# Minibinder design against a DUF615 domain-containing protein

The target is a DUF615 domain-containing protein, possibly represented here by a single domain. Its binding site spans several helices and an N-terminal loop, and mixes aromatic, aliphatic and charged side chains.

Target sequence: MIDWSEQDMRVSRTELKKAHERLQQLSIPLANLSKKQLKALPASDYFMAELMALADITSANARNRQTKRVGKLMIEENRHELIKALFDAYFPKEQVSKIESWYERLNINDEGTLKQFVKQYQASEQHSMYQLLLWIEYAKHTNDEELMAESKADLASYIREVAILTNLKK

Starting minibinder, 79 residues: MEELRKIFKKVRRAFRREGNGFRIGDYDPDGFKRLVEEALKKLDEALENPSKFDPDELFEIKFFKWMFSQALEYLEVLQ

Predicted starting complex, target first:
């Protein structure tokens, strides 16, 4: 049972900005993929052209501008497929399985496990994690299979994204 | 509850996208902001007397409040 009486119902603006900027930050590891990996990405031709341009930029100012541009364009792509491709290229196979196991372990009613995740993945945003888990609970409540599948895919993508970003800061 | 569910469906379409994030640029953001603010007032009023609701209704009220609060803040961040 979700304990709403002890939760702050207000959304953290700082965490929302962090979540919004997460896609812009993911442009960096995307641009650092090898040309073979870049060609295999499941993205539109337009996005790929802009990402390839970013990969060739060495000037800090120009790279920052293009990173923001790629991040905005990423919103229009299939985020789940794109991030899965990046994630699989970024981590060794043994780490992939370990990180993805969090998908089955995270439960909004298990605060201890949630705290363990946040401690291990410092790039995470606690309110984003709660929101993603709440969407899954709502999909269960309404017996909405399409929402359930979409909500679970959102959670899986979140886990991959924050794992990549946590490792970048190391 | 029916009125709130109708508002939630409108916000849900504007807020959620298939894995690509939230996009409001082609919508009337001020109109959706006002709609969300009205819904939050009703949800706050409902939560002043939570014993009026069964557990499923109370879950929906709390869920809607969480989601509408995030939608409102997200509209401000995306500007």
């Amino acid at each position: 049972m979700i304990d709403w009486s002890e939760q702050d119902m207000r959304v953290s603006r700082t965490e929302l900005k962090k979540a919004h900027e997460r896609l812009q930050q993911l442009s960096i590891p995307l641009a650092n993929l090898s040309k073979k990996q870049l060609k295999a990405l499941p993205a539109s031709d337009y996005f790929m052209a802009e990402l390839m341009a970013l990969a060739d930029i060495t000037s800090a100012n120009a790279r920052n501008r293009q990173t923001k541009r790629v991040g905005k364009l990423m919103i229009e792509e299939n985020r789940h497929e794109l991030i899965k491709a990046l994630f699989d290229a970024y981590f060794p196979k043994e780490q992939v399985s370990k990180i993805e196991s969090w998908y089955e372990r995270l439960n909004i009613n298990d605060e201890g496990t949630l705290k363990q995740f946040v401690k291990q993945y410092q790039a995470s945003e606690q309110h984003s994690m709660y929101q993603l888990l709440l969407w899954i609970e709502y999909a269960k409540h309404t017996n909405d299979e399409e929402l359930m599948a979409e909500s679970k895919a959102d959670l899986a993508s979140y886990i991959r994204e924050v794992a990549i970003l946590t490792n970048l800061k190391k | 509850m029916e009125e709130l569910r109708k508002i939630f469906k409108k916000v849900r379409r504007a807020f959620r996208r298939e894995g690509n994030g939230f996009r409001i640029g082609d919508y009337d953001p001020d109109g959706f902001k006002r709609l969300v603010e009205e819904a939050l007032k009703k949800l706050d009023e409902a939560l002043e007397n939570p014993s009026k609701f069964d557990p499923d209704e109370l879950f929906e009220i709390k869920f809607f409040k969480w989601m509408f609060s995030q939608a409102l803040e997200y509209l401000e961040v995306l500007q």

The binder initially meets the target mainly through helix 3, with further contacts from helix 1. All structures and binding outcomes described here come from computation rather than measurement. Mutations are always in the binder, and each candidate is built from and compared with the current lead, which at first is the starting design.

## 1. Arg23→His, Glu60→Gln, Gln70→Ile

Together, Arg23→His, Glu60→Gln and Gln70→Ile are predicted to leave binding about the same. Loop position 23 loses target Glu76, position 60 shifts from target His141 to Tyr138, and Ile70 cannot keep the hydrogen bond to target Gln131. New contacts, including a hydrogen bond from binder Tyr74 to target His127, may compensate. The mutations are not kept.

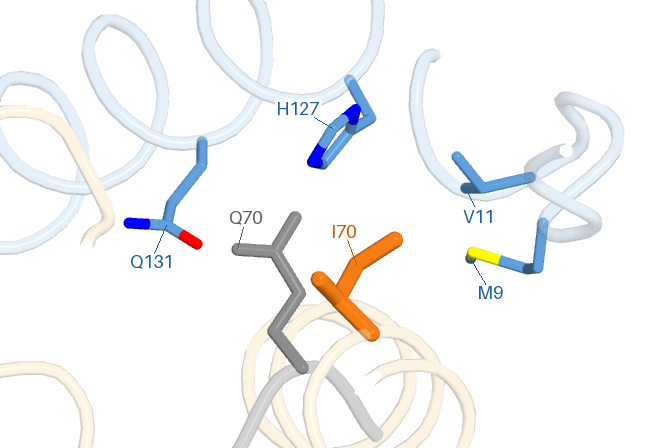
Gln70→Ile with target Met9, Val11, His127 and Gln131, showing the old side chain in gray, the new one in orange and target residues in blue. Here and below, any dashes link polar atoms that lie close in one sampled model; the discussion ignores those that don't recur across predictions.

## 2. Phe64→Ala

Phe64→Ala is predicted to destabilize the complex severely and is discarded. In the current lead, this helix 3 ring rests against target Tyr138, and with alanine no reliable binding arrangement emerges. In this background, the ring may support the packing around that tyrosine or the binder's own fold.

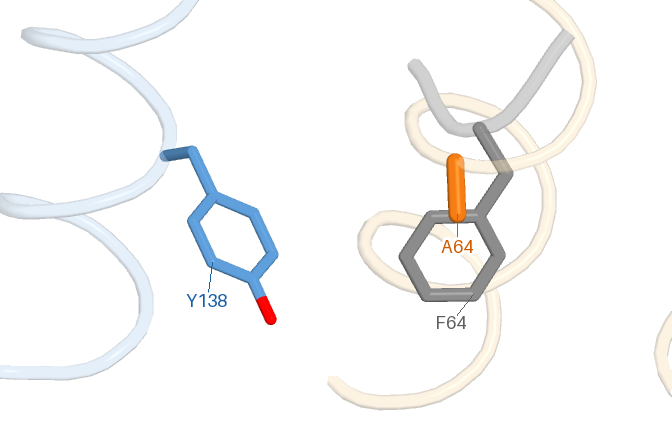
Phe64→Ala beside target Tyr138.

## 3. Arg12→Lys, Asn20→Pro, Phe59→Glu

The candidate carrying Arg12→Lys, Asn20→Pro and Phe59→Glu is predicted to bind far more weakly. Beforehand, binder Arg12 lies against target Trp135 and Leu147 and pairs with Asp144, while binder Asn20 only grazes target Arg79. Binder Phe59 nestles among target Ile2, Trp4, Glu137, Tyr138 and His141. A carboxylate plausibly suits that patch poorly, but the variant cannot be placed confidently and no mutation is isolated.

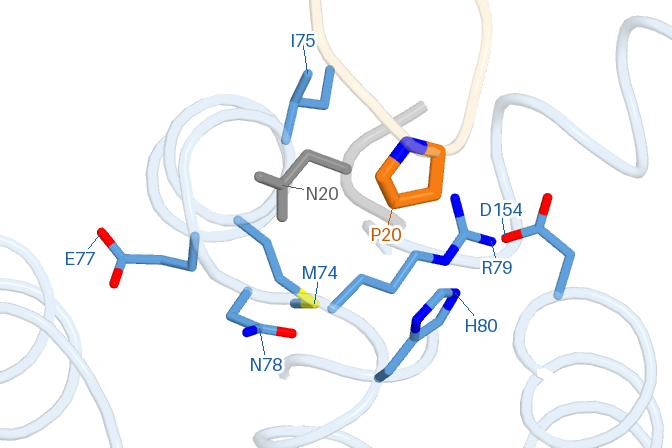
Asn20→Pro, overlaid on the earlier design's pose, near target Met74, Ile75, Arg79 and His80.

## 4. Lys62→Arg

No appreciable change in binding is predicted for Lys62→Arg, so the current lead stays. Both long, positive side chains reach from helix 3 to target Trp4, which may explain the tolerance. Binder Arg12 loses its contact with target Trp135 at no evident net cost.

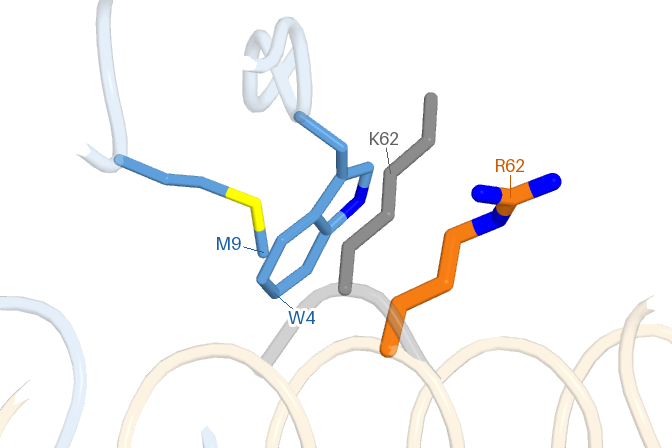
Lys62→Arg with target Trp4 and Met9.

## 5. Phe59→Leu, Glu73→Lys, Tyr74→Ser

Combining Phe59→Leu, Glu73→Lys and Tyr74→Ser is predicted to diminish binding sharply. These helix 3 changes remove the ring beside target Trp4 and Tyr138, reverse a charge next to target Val11, and shorten a side chain that skims target Leu16 and His20. Leucine may be too small to replace the ring, although the other mutations could also contribute, and there is no dependable model of the new contacts.

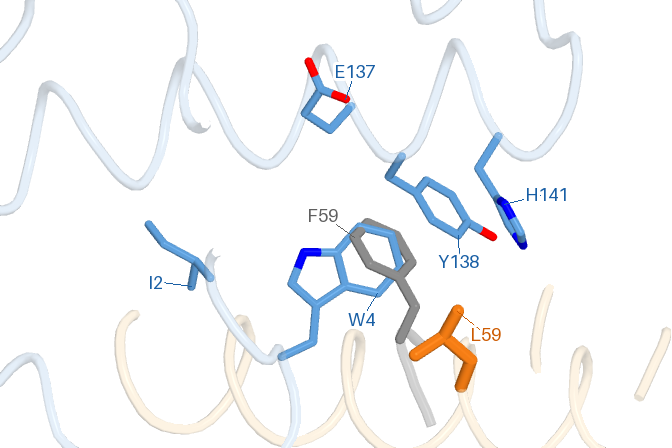
Phe59→Leu among target Ile2, Trp4, Glu137, Tyr138 and His141.

## 6. Phe63→His

Phe63→His is predicted to destabilize the complex and is not retained. The phenylalanine, on helix 3, sits against target Leu134, Trp135 and Tyr138. Histidine gains target Trp4 and a hydrogen bond to the Leu134 backbone but loses Trp135. This hydrophobic patch appears to prefer the larger, nonpolar ring to the extra hydrogen bond.

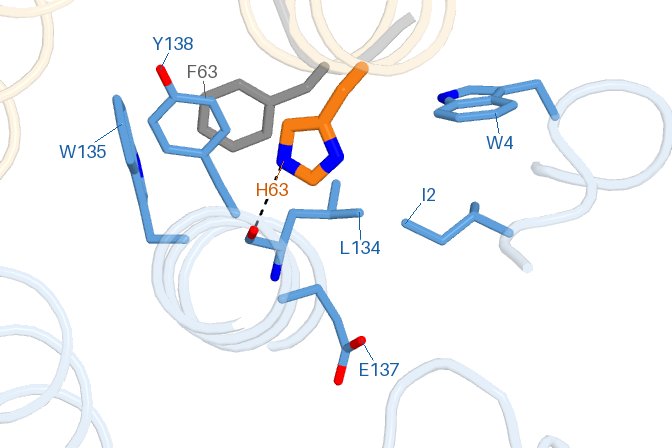
Phe63→His with target Trp4, Leu134, Trp135 and Tyr138.

## 7. Asn20→Asp, Phe59→Met, Lys65→Met

With Asn20→Asp, Phe59→Met and Lys65→Met, the binder is predicted to bind much more weakly. In the current lead, position 20 hardly reaches the target and position 65 has no lasting contact. Suspicion therefore falls on replacing the well-packed ring at 59 with a flexible chain, but the variant's placement is too uncertain to confirm this.

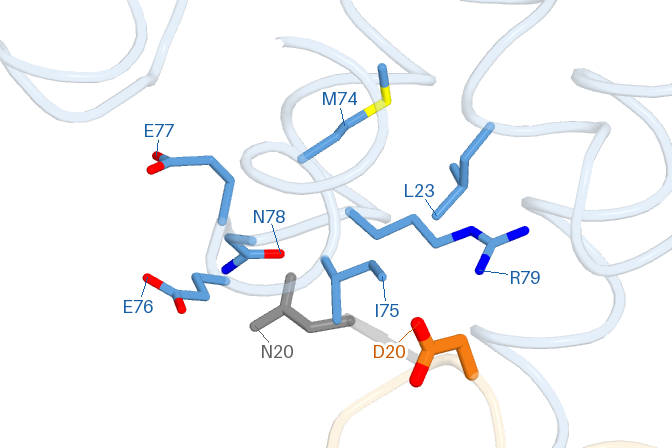
Asn20→Asp, superimposed on the earlier design's pose, near target Leu23, Ile75, Glu76 and Arg79.

## 8. Glu76→Phe

Glu76→Phe is predicted to leave the stability of the complex essentially unchanged and is not adopted. Near the end of helix 3, a salt bridge to target Arg13 gives way to ring packing against the same residue. Arginine can partner either a carboxylate or an aromatic face, and here the two seem comparable.

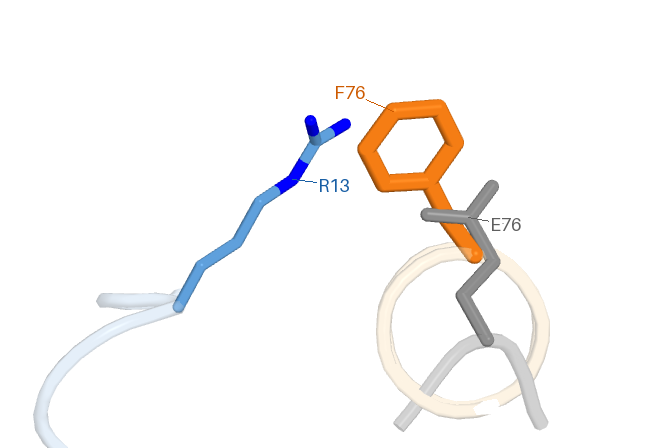
Glu76→Phe next to target Arg13.

## 9. Arg12→Phe, Gly21→Gln, Phe63→Tyr

Arg12→Phe, Gly21→Gln and Phe63→Tyr are jointly predicted to destabilize the complex greatly. They remove the charge that pairs with target Asp144, replace a flexible loop glycine near target Arg79, and add a hydroxyl to the ring facing target Leu134, Trp135 and Tyr138. A penalty for polarity at 63 would agree with candidate 6, but without a trustworthy bound structure the cause stays open.

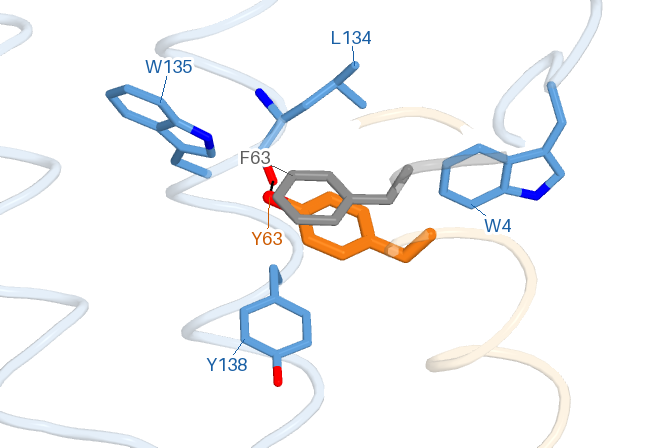
Phe63→Tyr with target Trp4, Leu134, Trp135 and Tyr138.

## 10. Glu73→Tyr

The Glu73→Tyr candidate is predicted to bind about as tightly as the current lead, which remains in place. Glutamate touches target Val11, whereas tyrosine hydrogen-bonds to that residue's backbone and lies against target Arg10 and Leu16. Binder Gln70 meanwhile loses target Val11. Additional contacts do not necessarily bring a predicted gain.

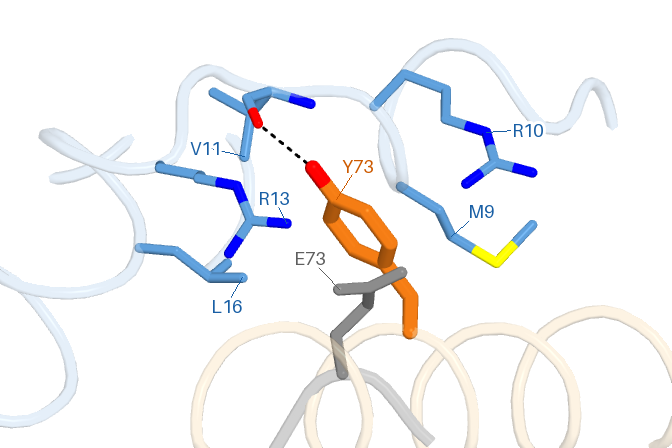
Glu73→Tyr near target Met9, Arg10, Val11, Arg13 and Leu16.

## 11. Phe8→Ala

Phe8→Ala is predicted to boost binding, and this candidate becomes the current lead. The helix 1 phenylalanine contacts target Trp135 and Tyr138, while alanine only brushes Trp135. However, binder Arg12 gains salt bridges to target Glu150 and Asp154, and binder Arg16 gains one to Asp154. Removing bulk may let helix 1 settle more favorably against this acidic patch.

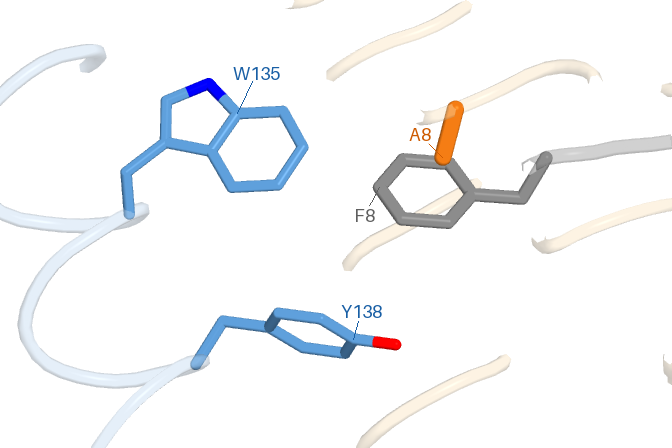
Phe8→Ala beside target Trp135 and Tyr138.

## 12. Arg16→Asn, Phe64→Met, Trp66→Gln

Introducing Arg16→Asn, Phe64→Met and Trp66→Gln is predicted to diminish binding, and none is kept. Asn16 loses the salt bridge to target Asp154, and Met64 scarcely reaches target Tyr138. Gln66 retains target Trp4 and Met9 but gives up Tyr130, Gln131 and Leu134. Losing the charge or the broad indole that spans the target's loop and helix could each explain the result.

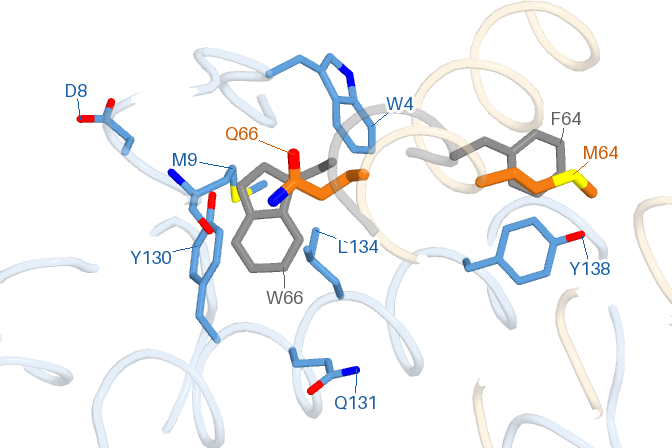
Trp66→Gln and Phe64→Met with target Trp4, Met9, Tyr130, Gln131, Leu134 and Tyr138.

## 13. Arg17→Val

After Arg17→Val, the binder is predicted to bind more weakly, so arginine stays. It extends from helix 1 to target Ile75, whereas valine makes only glancing contact with Ile75 and Arg79. Binder Gln70 also loses a hydrogen bond to the backbone of target Met9. Valine's shorter reach and lower helix propensity are both plausible causes.

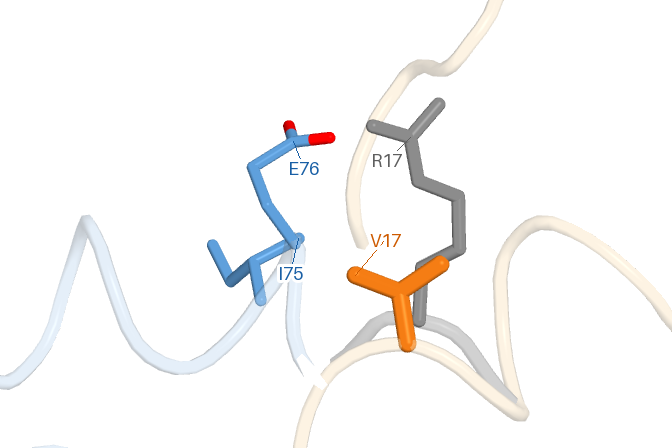
Arg17→Val near target Ile75 and Glu76.

## 14. Arg12→Phe, Asn20→Gly, Tyr74→Glu

The combination of Arg12→Phe, Asn20→Gly and Tyr74→Glu is predicted to destabilize the complex. Phe12 still covers target Trp135 and Leu147 but cannot form the salt bridges to Glu150 and Asp154. Glu74 keeps target Leu16 while losing both packing and a hydrogen bond with His127, and position 20 has no persistent contact either way. The lost polar interactions probably matter, though their shares cannot be separated.

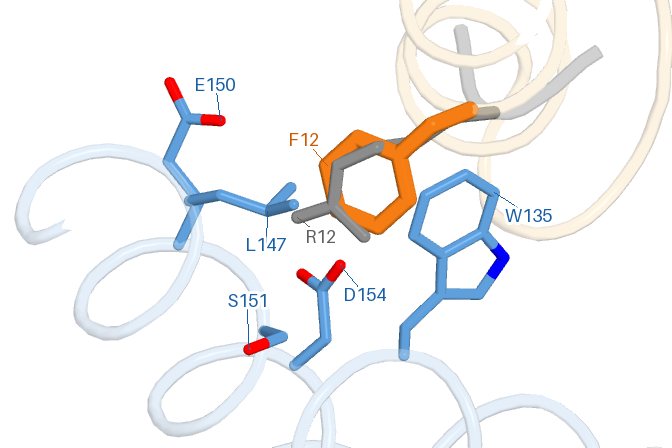
Arg12→Phe with target Trp135, Leu147, Glu150, Ser151 and Asp154.

## 15. Phe15→Tyr, Arg17→Asn, Phe59→Tyr

Predicted binding holds roughly steady with Phe15→Tyr, Arg17→Asn and Phe59→Tyr, and the current lead is unchanged. Tyr15 preserves the contact with target Gln131, while Asn17 largely withdraws from target Ile75. Tyr59 loses target Glu137 but keeps Ile2, Trp4, Tyr138 and His141, suggesting that this patch accepts either aromatic ring.

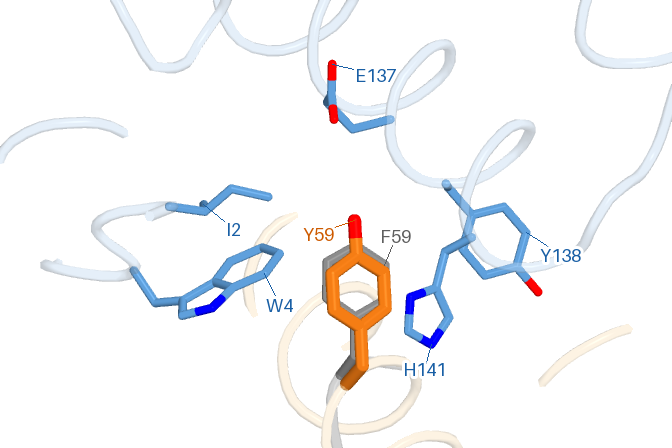
Phe59→Tyr among target Ile2, Trp4, Glu137, Tyr138 and His141.

## 16. Glu18→Gly, Phe64→Ala, Val77→Phe

Glu18→Gly, Phe64→Ala and Val77→Phe together are predicted to stabilize the complex, and all are carried forward. Phe77 keeps valine's contacts with target Arg13 and Leu16 and extends to Lys17 and His20. Position 18 remains marginal to the interface, and Ala64 loses target Tyr138.

The wider packing at 77 is a plausible source of the gain, but no variant isolates it. Phe64→Ala, strongly unfavorable in candidate 2, is accommodated here alongside Ala8 and the other mutations. The contacts do not explain why.

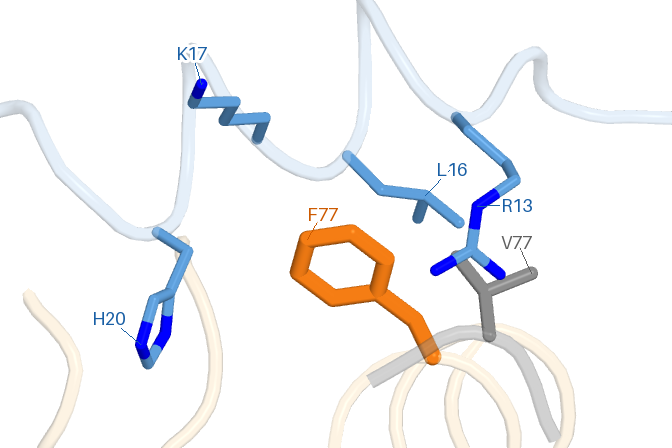
Val77→Phe against target Arg13, Leu16, Lys17 and His20.

## Final design

The best design carries Phe8→Ala, Glu18→Gly, Phe64→Ala and Val77→Phe. It is predicted to bind far more tightly than the starting design, with a confidently modelled interface.

Final sequence: MEELRKIAKKVRRAFRRGGNGFRIGDYDPDGFKRLVEEALKKLDEALENPSKFDPDELFEIKFAKWMFSQALEYLEFLQ

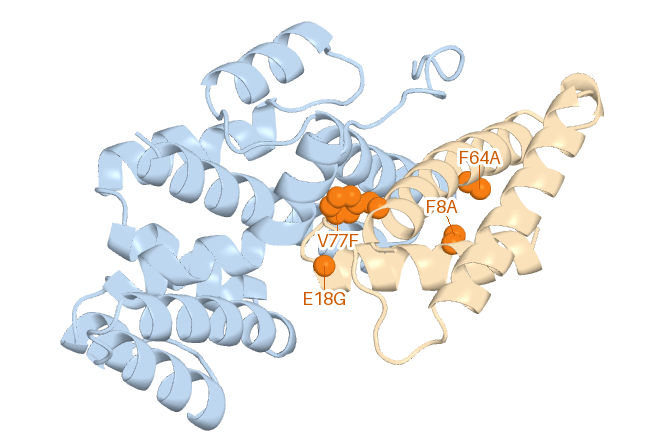
The final complex, with the target in pale blue, the binder in pale orange and side chains that differ from the start as orange spheres.

## What this target wants from a binder

The predictions favor an aromatic face on binder helix 3, set against the target surface around Trp4, Leu134, Trp135 and Tyr138. That means phenylalanine or tyrosine at 59, phenylalanine at 63 and tryptophan at 66, although only 63 is tested alone. Farther along, the best design uses Tyr74 to hydrogen-bond with target His127 and Phe77 to cover the target helix from Arg13 to His20.

On helix 1, the predictions favor a small residue at 8, arginines at 12 and 16 facing target Glu150 and Asp154, and arginine over valine at 17. The substitutions tried singly at 62, 73 and 76 make little predicted difference.

The changes to avoid are those associated with weaker predicted binding: non-aromatic residues at 59, more polar rings at 63, and loss of the indole at 66 or the charges at 12 and 16. Trimming position 64 calls for caution, because its predicted effect appears to depend on the rest of the binder.